Researcher: The target is an Archease domain-containing protein: MKKFELIEHTADIGVRVYAEDLKELFKNSAQALISLLVNEKKEGRKEKAIKLEAESLEELLVNWLNELISLFFAEKFLFCSCDLEIKENKPLKTLEAKIKGIDFDPYSNKINMEIKAATYHNLKIKKKQDKLEVDIIFDI

The starting minibinder is: GEEEDDEEDEEFEEALKELAKFLRKAQRIAAKAEAKGNPDGKELRDLVWEMMELFWEVNLDPEKRKELLKKMLDVKKEIEEVIKRIKESQ

Computed backbone of the complex, before any changes:
Amino acid sequence: MKKFELIEHTADIGVRVYAEDLKELFKNSAQALISLLVNEKKEGRKEKAIKLEAESLEELLVNWLNELISLFFAEKFLFCSCDLEIKENKPLKTLEAKIKGIDFDPYSNKINMEIKAATYHNLKIKKKQDKLEVDIIFDI
Amino acid sequence: GEEEDDEEDEEFEEALKELAKFLRKAQRIAAKAEAKGNPDGKELRDLVWEMMELFWEVNLDPEKRKELLKKMLDVKKEIEEVIKRIKESQ
Repeated sequence: MKKFELIEHTADIGVRVYAEDLKELFKNSAQALISLLVNEKKEGRKEKAIKLEAESLEELLVNWLNELISLFFAEKFLFCSCDLEIKENKPLKTLEAKIKGIDFDPYSNKINMEIKAATYHNLKIKKKQDKLEVDIIFDI
Repeated sequence: GEEEDDEEDEEFEEALKELAKFLRKAQRIAAKAEAKGNPDGKELRDLVWEMMELFWEVNLDPEKRKELLKKMLDVKKEIEEVIKRIKESQ
């Protein structure tokens, strides 16, 4: 199944992400972000833990992607892969992830695109034919 | 000497760690404010990006650590002012 694709948007950039469940949707969304940030896939062994809470799945997704953006630009940590769990408890939904990545060396590597943030613009996780889909618009 | 240098490096790294925690919180506030249509949300997002650029710069040029930390603290002050306005409007 296709994990993501670029979508047309005016002054920003967007992706449409496909998945069979929420765990895969969040993983594929992270991979889409990384593919915009750098051109080449990397494998990483450096580990970090992330724990996030939000009132909605959409807010949780934005917080997830924005955490990865800040790790990259503020700490030079480039996300590669993860194991994650999402719990849809009330009133808060939670994400717990063990992420793997690399220390990004800006002297020897170039970024493809400066992505400032994931946004809420038209953000809605949709179910189509028993699969999940979300359009994500990034501010550049 | 060397022990003094290690102590200064530890203080600098701790300051960066605290600034990174602050920045992540500010980023979430900015995103939520923009979702609600608050124009201060965009202002906050721009300041958060300015801080990220300073983080990127400090990692590229450690000889400018003191200068860049001072700029980061100035941007943090601006961020705090915008966050205050957002909270007062909500």

Modeller: All structures and binding outcomes here are computed predictions, and none has been measured.

Researcher: The first trial is Q27N, in the binder's first helix, where Gln27 rests against target Asn66. Is it an upgrade?

Modeller: No, a predicted downgrade, so the starting design remains the template, the best design so far. Asn27 hydrogen-bonds to the backbone of target Asn66, but the shorter side chain probably packs less well.

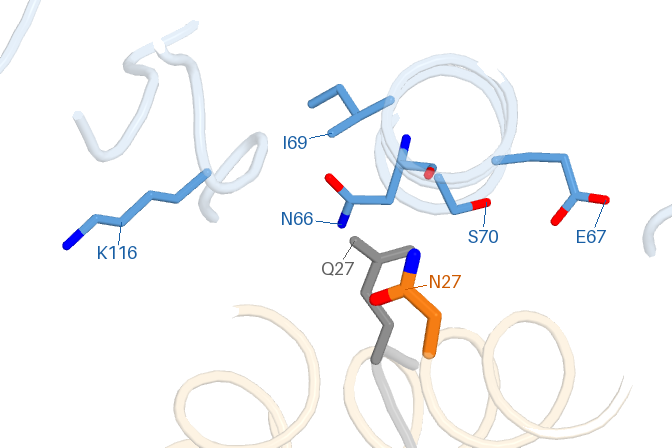
Q27N near target Asn66 and Lys116, with the old side chain gray, the new one orange and target residues blue. Only one of the repeated predictions is pictured each time, with dashes for its possible hydrogen bonds; only those that persist from model to model count as bonds in the text.

Researcher: Trp49, in the binder's second helix, lies against target Phe73, Glu114 and Lys116. In what direction, if any, would W49E move binding?

Modeller: Downward, in the prediction. The pose shifts, and Glu49 meets target Lys116 and Asp139. Losing the aromatic surface and bringing two negative charges together probably both hurt.

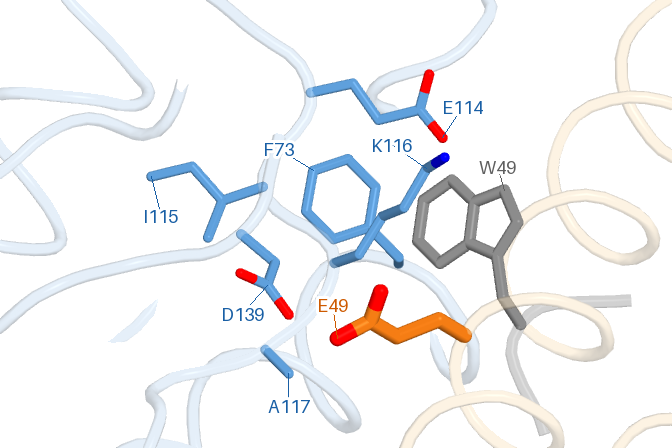
W49E with target Phe73, Glu114, Lys116 and Asp139.

Researcher: Binder Asn59, in the second helix, touches target Lys76. Following N59F, how does the binder compare with the template?

Modeller: It is predicted to bind far better, and becomes the template. Phe59 contacts target Ala74 as well as Lys76, so the ring plausibly buries more nonpolar surface. Elsewhere, binder Lys32 gains a salt bridge to target Glu55.

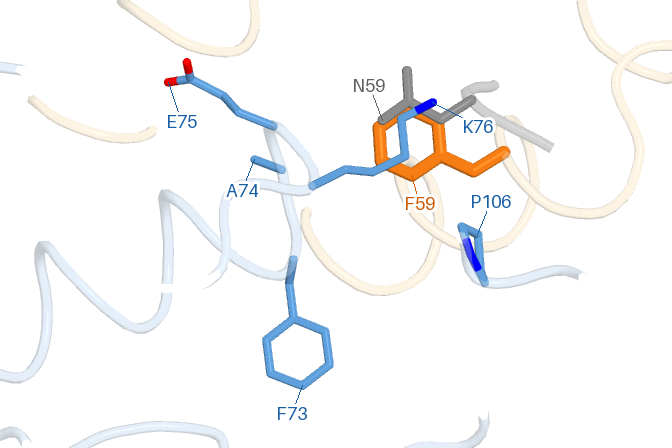
N59F with target Ala74, Glu75 and Lys76.

Researcher: In the binder's first helix, Lys32 now pairs with target Glu55 and Glu59. Evaluate the effect of K32V on affinity.

Modeller: Predicted affinity decreases sharply. Val32 only grazes target Glu59. A short, uncharged side chain can form neither salt bridge, which likely explains the drop.

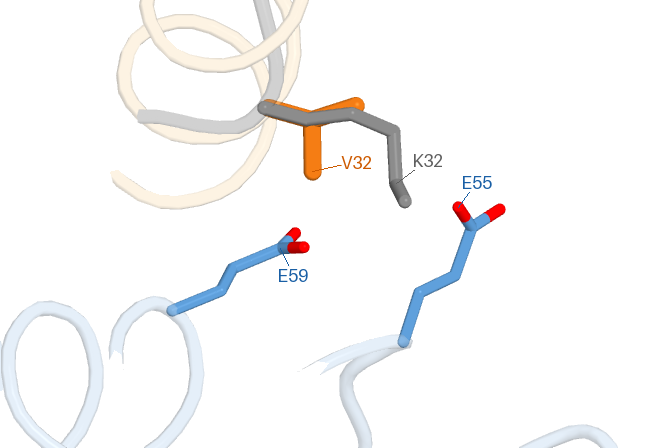
K32V with target Glu55 and Glu59.

Researcher: Binder Ala31, in the first helix, has a backbone hydrogen bond to target Tyr120, while Trp56, in the second, contacts target Phe72, Phe73, Phe104 and Pro106. Would A31V/W56M be worth keeping?

Modeller: Yes, modelled binding improves, and both replacements enter the template. Val31 sits against target Tyr120, while Met56 retains only Phe73 and Pro106. Valine's added nonpolar bulk may help, but this trial cannot separate the two.

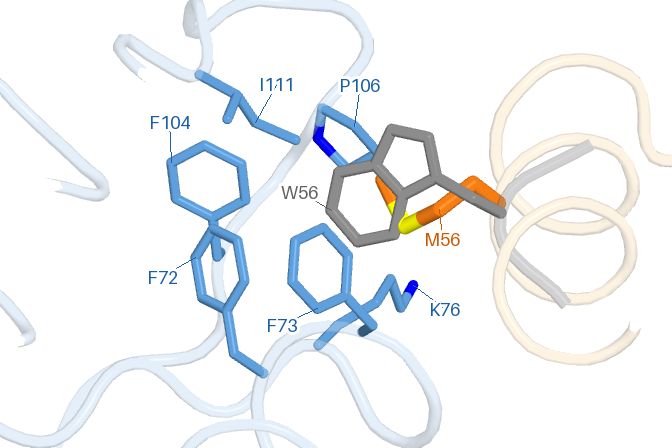
W56M with target Phe72, Phe73, Phe104 and Pro106.

Researcher: I'm thinking about R45T/F59L in the binder's second helix. Arg45 forms a salt bridge with target Asp139, and Phe59 covers target Ala74, Glu75 and Lys76. Worth it?

Modeller: Probably not; binding is predicted to fall. Thr45 hardly reaches target Asp139, and Leu59 keeps only Lys76. The lost bridge, the reduced packing or both could be responsible.

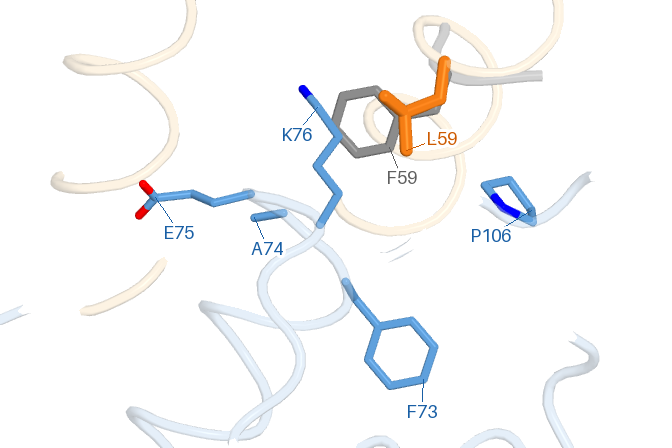
F59L with target Ala74, Glu75 and Lys76.

Researcher: Binder Gln27 touches target Asn66 and hydrogen-bonds to the Lys116 backbone. Binder Met52, in the second helix, meets target Ser70 and Phe73. Is Q27M/M52F an upgrade?

Modeller: No, a computed downgrade. Met27 adds target Ala117 and Phe52 adds target Ala74, so touching more residues is not enough. Losing glutamine's hydrogen bond or fitting in a rigid ring may be the cost.

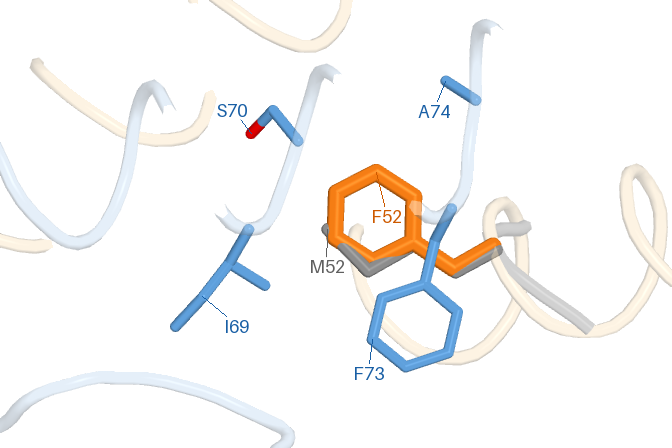
M52F with target Ser70, Phe73 and Ala74.

Researcher: Arg28, in the binder's first helix, lies along target Asn63 and pairs with Glu67. Which way would R28S move binding?

Modeller: Downward, by prediction. Ser28 scarcely contacts target Asn63 and loses the salt bridge, suggesting that this site needs arginine's reach and charge.

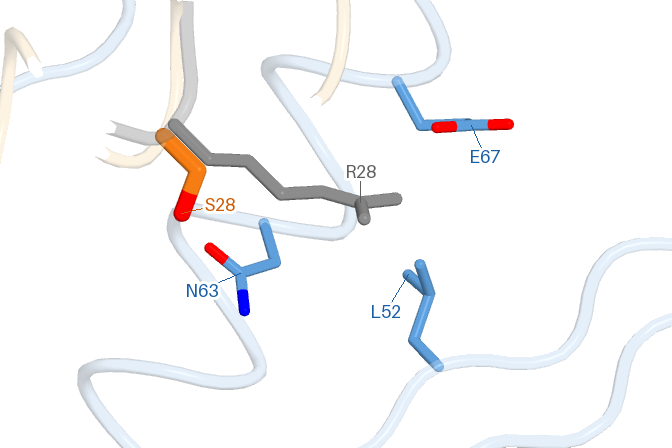
R28S with target Asn63 and Glu67.

Researcher: Binder Lys32 bridges to target Glu59, and binder Phe59 lies over target Ala74, Glu75 and Lys76. How does K32R/F59N compare with the template?

Modeller: It is predicted to bind far worse. Arg32 preserves the bridge, whereas Asn59 holds only target Lys76. The missing ring is the likelier cause, given the earlier gain from N59F alone.

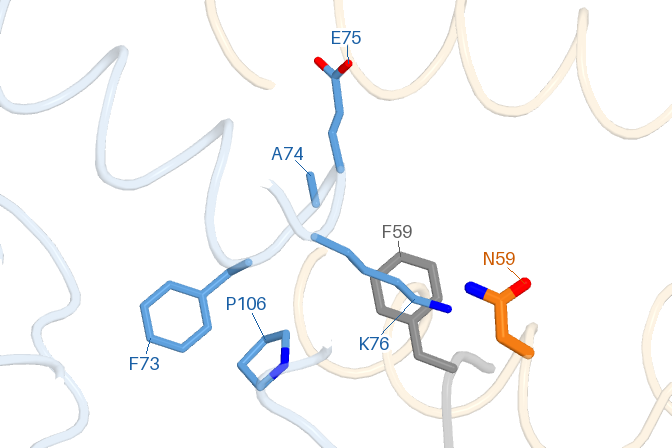
F59N with target Ala74, Glu75 and Lys76.

Researcher: Binder Arg45 leans on target Asp139 and pairs with its charge. What is the effect of R45H on affinity?

Modeller: Computed affinity decreases. His45 only brushes target Lys116, Ala117 and Asp139. Histidine is shorter and mostly neutral, so it probably cannot stand in for arginine here.

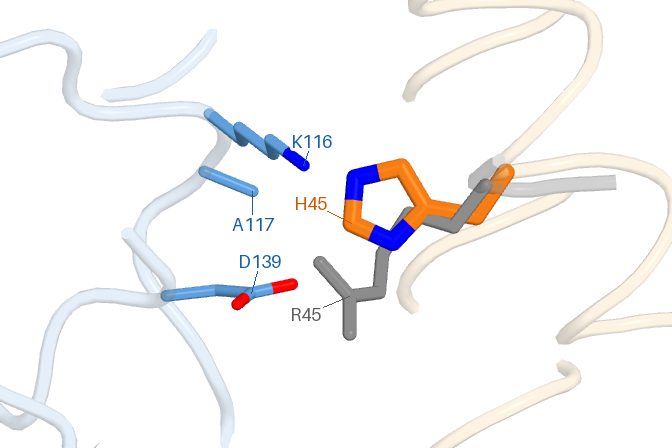
R45H with target Lys116, Ala117 and Asp139.

Researcher: Leu60, in the binder's second helix, nestles against target Pro106 and Tyr107. If L60F were adopted, would it be worth keeping?

Modeller: No, predicted binding declines. Phe60 keeps target Tyr107 but loses Pro106. The flat ring may fit this loop less well than branched leucine.

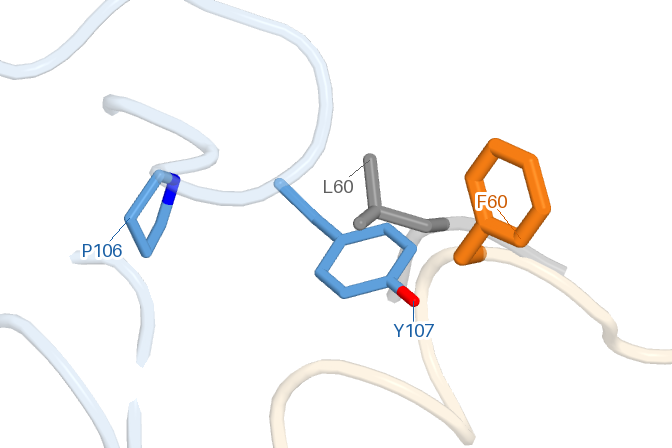
L60F with target Pro106 and Tyr107.

Researcher: I'm thinking about F55K, where binder Phe55 in the second helix covers target Ala74. Worth it?

Modeller: Probably not; binding is predicted to fall steeply. No reliable bound arrangement emerges, so the new contacts are unknown. Plausibly, a charge is poorly tolerated where a ring covered nonpolar surface.

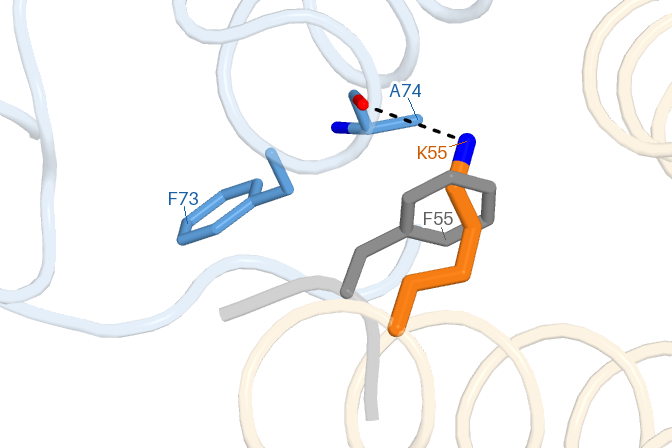
F55K with target Phe73 and Ala74.

Researcher: Binder Lys32 pairs with target Glu59, and binder Phe59 spans target Ala74 to Lys76. Is K32M/F59M an upgrade?

Modeller: No, a predicted downgrade. Met32 touches target Glu59 and Tyr120 without a salt bridge, and Met59 reaches only target Lys76. Losing either the charge or the ring could account for it.

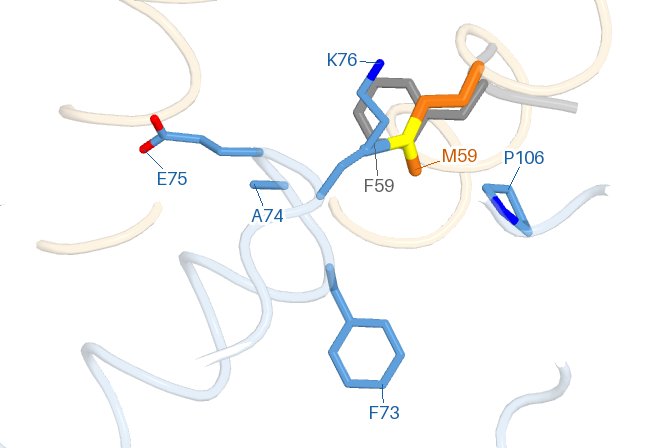
F59M with target Ala74, Glu75 and Lys76.

Researcher: Leu23, in the binder's first helix, just skims target Ala74. In what direction, if any, would L23I move binding?

Modeller: Predicted binding stays about where it is, and the template keeps leucine. Ile23 makes the same faint contact, probably too marginal for the change of shape to matter.

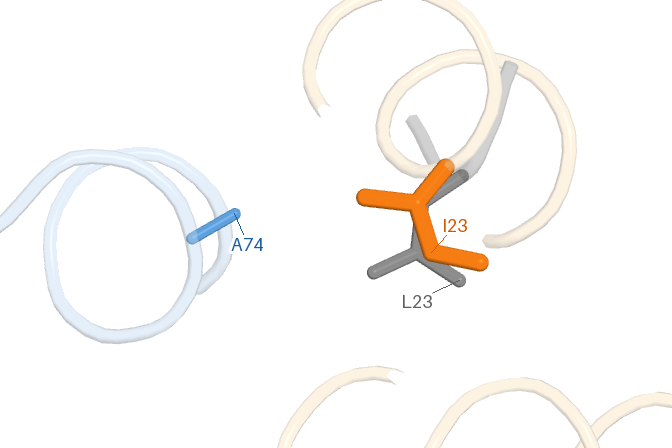
L23I with target Ala74.

Researcher: Binder Ala35, also in the first helix, touches target Tyr120. Following A35V, how does the binder compare?

Modeller: It binds better in the model and becomes the template. Val35 contacts target Glu59 as well as Tyr120, while binder Val31 trades target Tyr120 for Val62. The slightly larger side chain probably fills spare room.

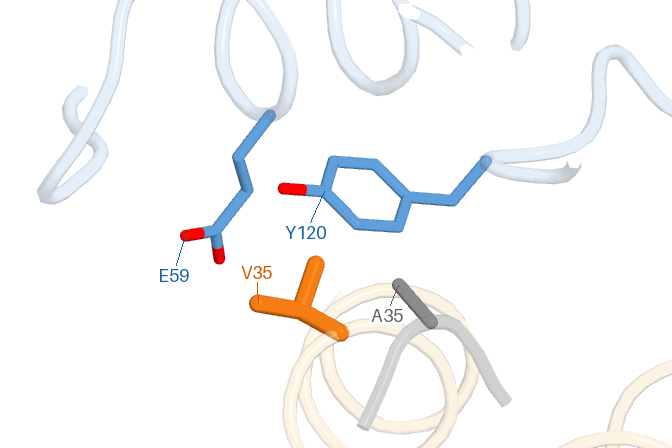
A35V with target Glu59 and Tyr120, the old binder laid onto the new pose.

Researcher: Next to it, binder Glu34 rests on target Tyr120 and hydrogen-bonds to its backbone. Evaluate the effect of E34V on affinity.

Modeller: Predicted affinity decreases greatly. Val34 has no consistent contact with the target. Its side chain cannot accept a hydrogen bond, so an anchor on this loop is probably lost.

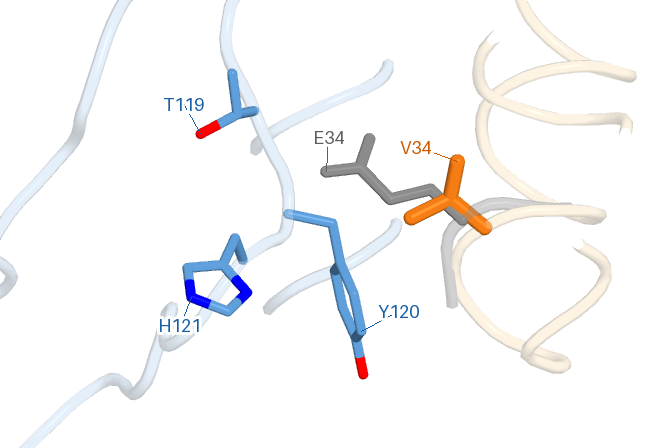
E34V with target Thr119, Tyr120 and His121.

Researcher: Binder Met56 touches target Phe73 and Pro106. Would M56W, restoring the original residue, be worth keeping?

Modeller: Not especially; modelled binding barely changes, and methionine stays. Trp56 adds target Phe72, Phe104 and Ile111 without evident benefit, which the contacts don't explain. This suggests that A31V supplied the earlier joint gain.

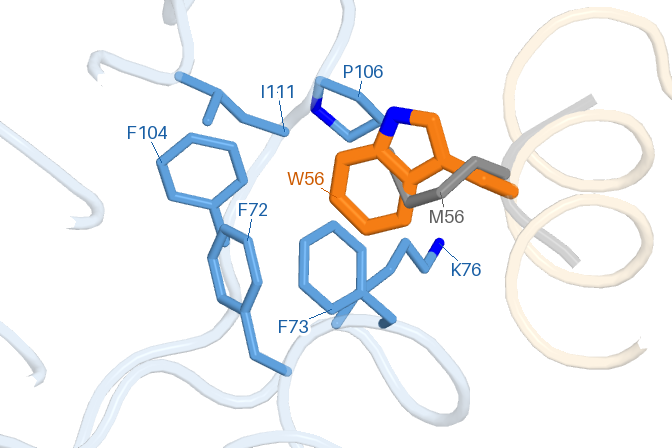
M56W with target Phe72, Phe73, Phe104, Pro106 and Ile111.

Researcher: Binder Arg45 now contacts target Ala117 and bridges to Asp139. Is R45L worth it?

Modeller: Probably not; a large fall in binding is predicted. Leu45 keeps target Ala117 but loses the bridge, as threonine and histidine do. Binder Lys42 pairs with target Asp139 instead, apparently without making up the loss.

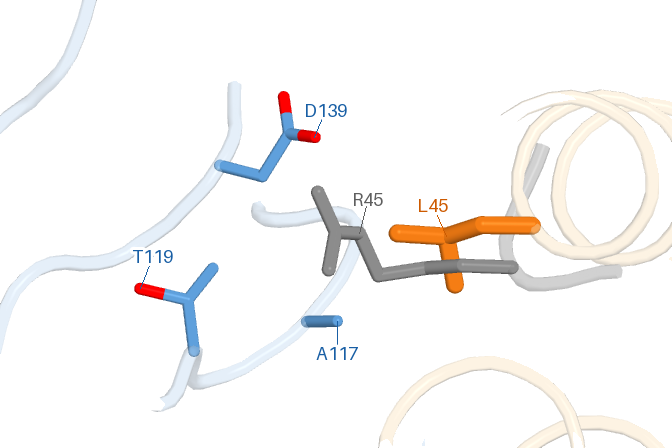
R45L with target Ala117, Thr119 and Asp139.

Researcher: Binder Lys32 still pairs with target Glu59. Is K32R alone an upgrade?

Modeller: No, more of a sidegrade in the prediction, so lysine stays. Arg32 bridges to both target Glu55 and Glu59. Either long, positive side chain seems sufficient, which also points to F59N as the cause of the K32R/F59N loss.

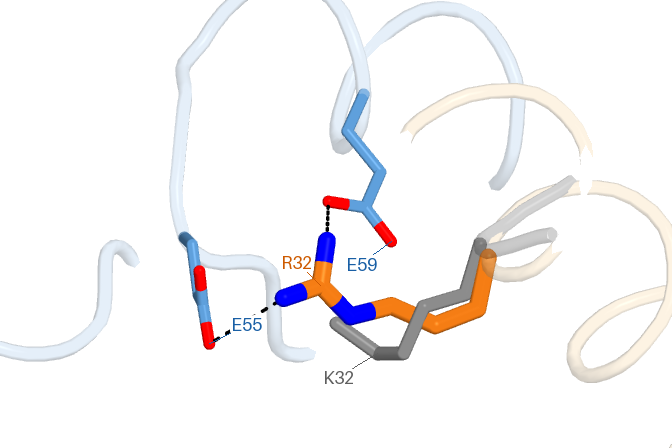
K32R with target Glu55 and Glu59.

Researcher: Which design is best overall?

Modeller: The template carrying A31V/A35V/W56M/N59F, which has a confidently modelled interface and is predicted to bind far better than the start: GEEEDDEEDEEFEEALKELAKFLRKAQRIAVKAEVKGNPDGKELRDLVWEMMELFMEVFLDPEKRKELLKKMLDVKKEIEEVIKRIKESQ

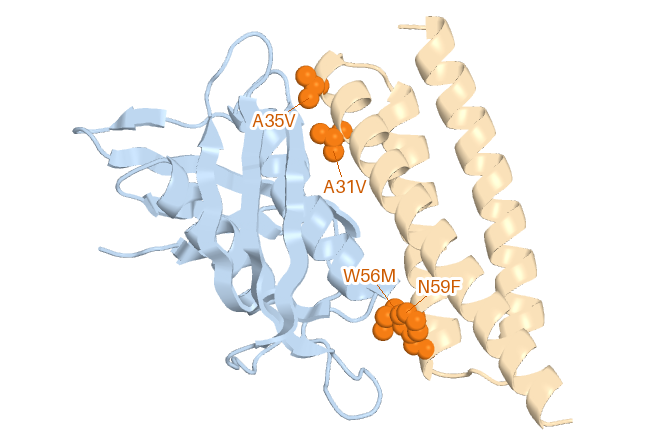
The final complex, with the target pale blue, the binder pale orange and side chains that differ from the start as orange spheres.

Researcher: What does this target want from a binder?

Modeller: The predictions favor long, positive side chains facing its acidic residues: binder Arg28 at target Glu67, lysine or arginine at binder position 32 for target Glu59, and binder Arg45 at target Asp139. On the binder's first helix, they also favor Gln27 against target Asn66, Glu34 bonded to the backbone of target Tyr120, and compact, nonpolar valine at 35 and probably 31.

On the second helix, they favor hydrophobic packing: binder Trp49 against target Phe73, binder Phe55 and Phe59 around target Ala74, and binder Leu60 beside target Pro106. Binder position 56 accepts methionine or tryptophan, and 23 accepts leucine or isoleucine.

They argue against removing those salt bridges, putting charges in place of the rings at binder positions 49 and 55, or giving up the hydrogen bond at 34. Extra contacts alone do not guarantee better predicted binding.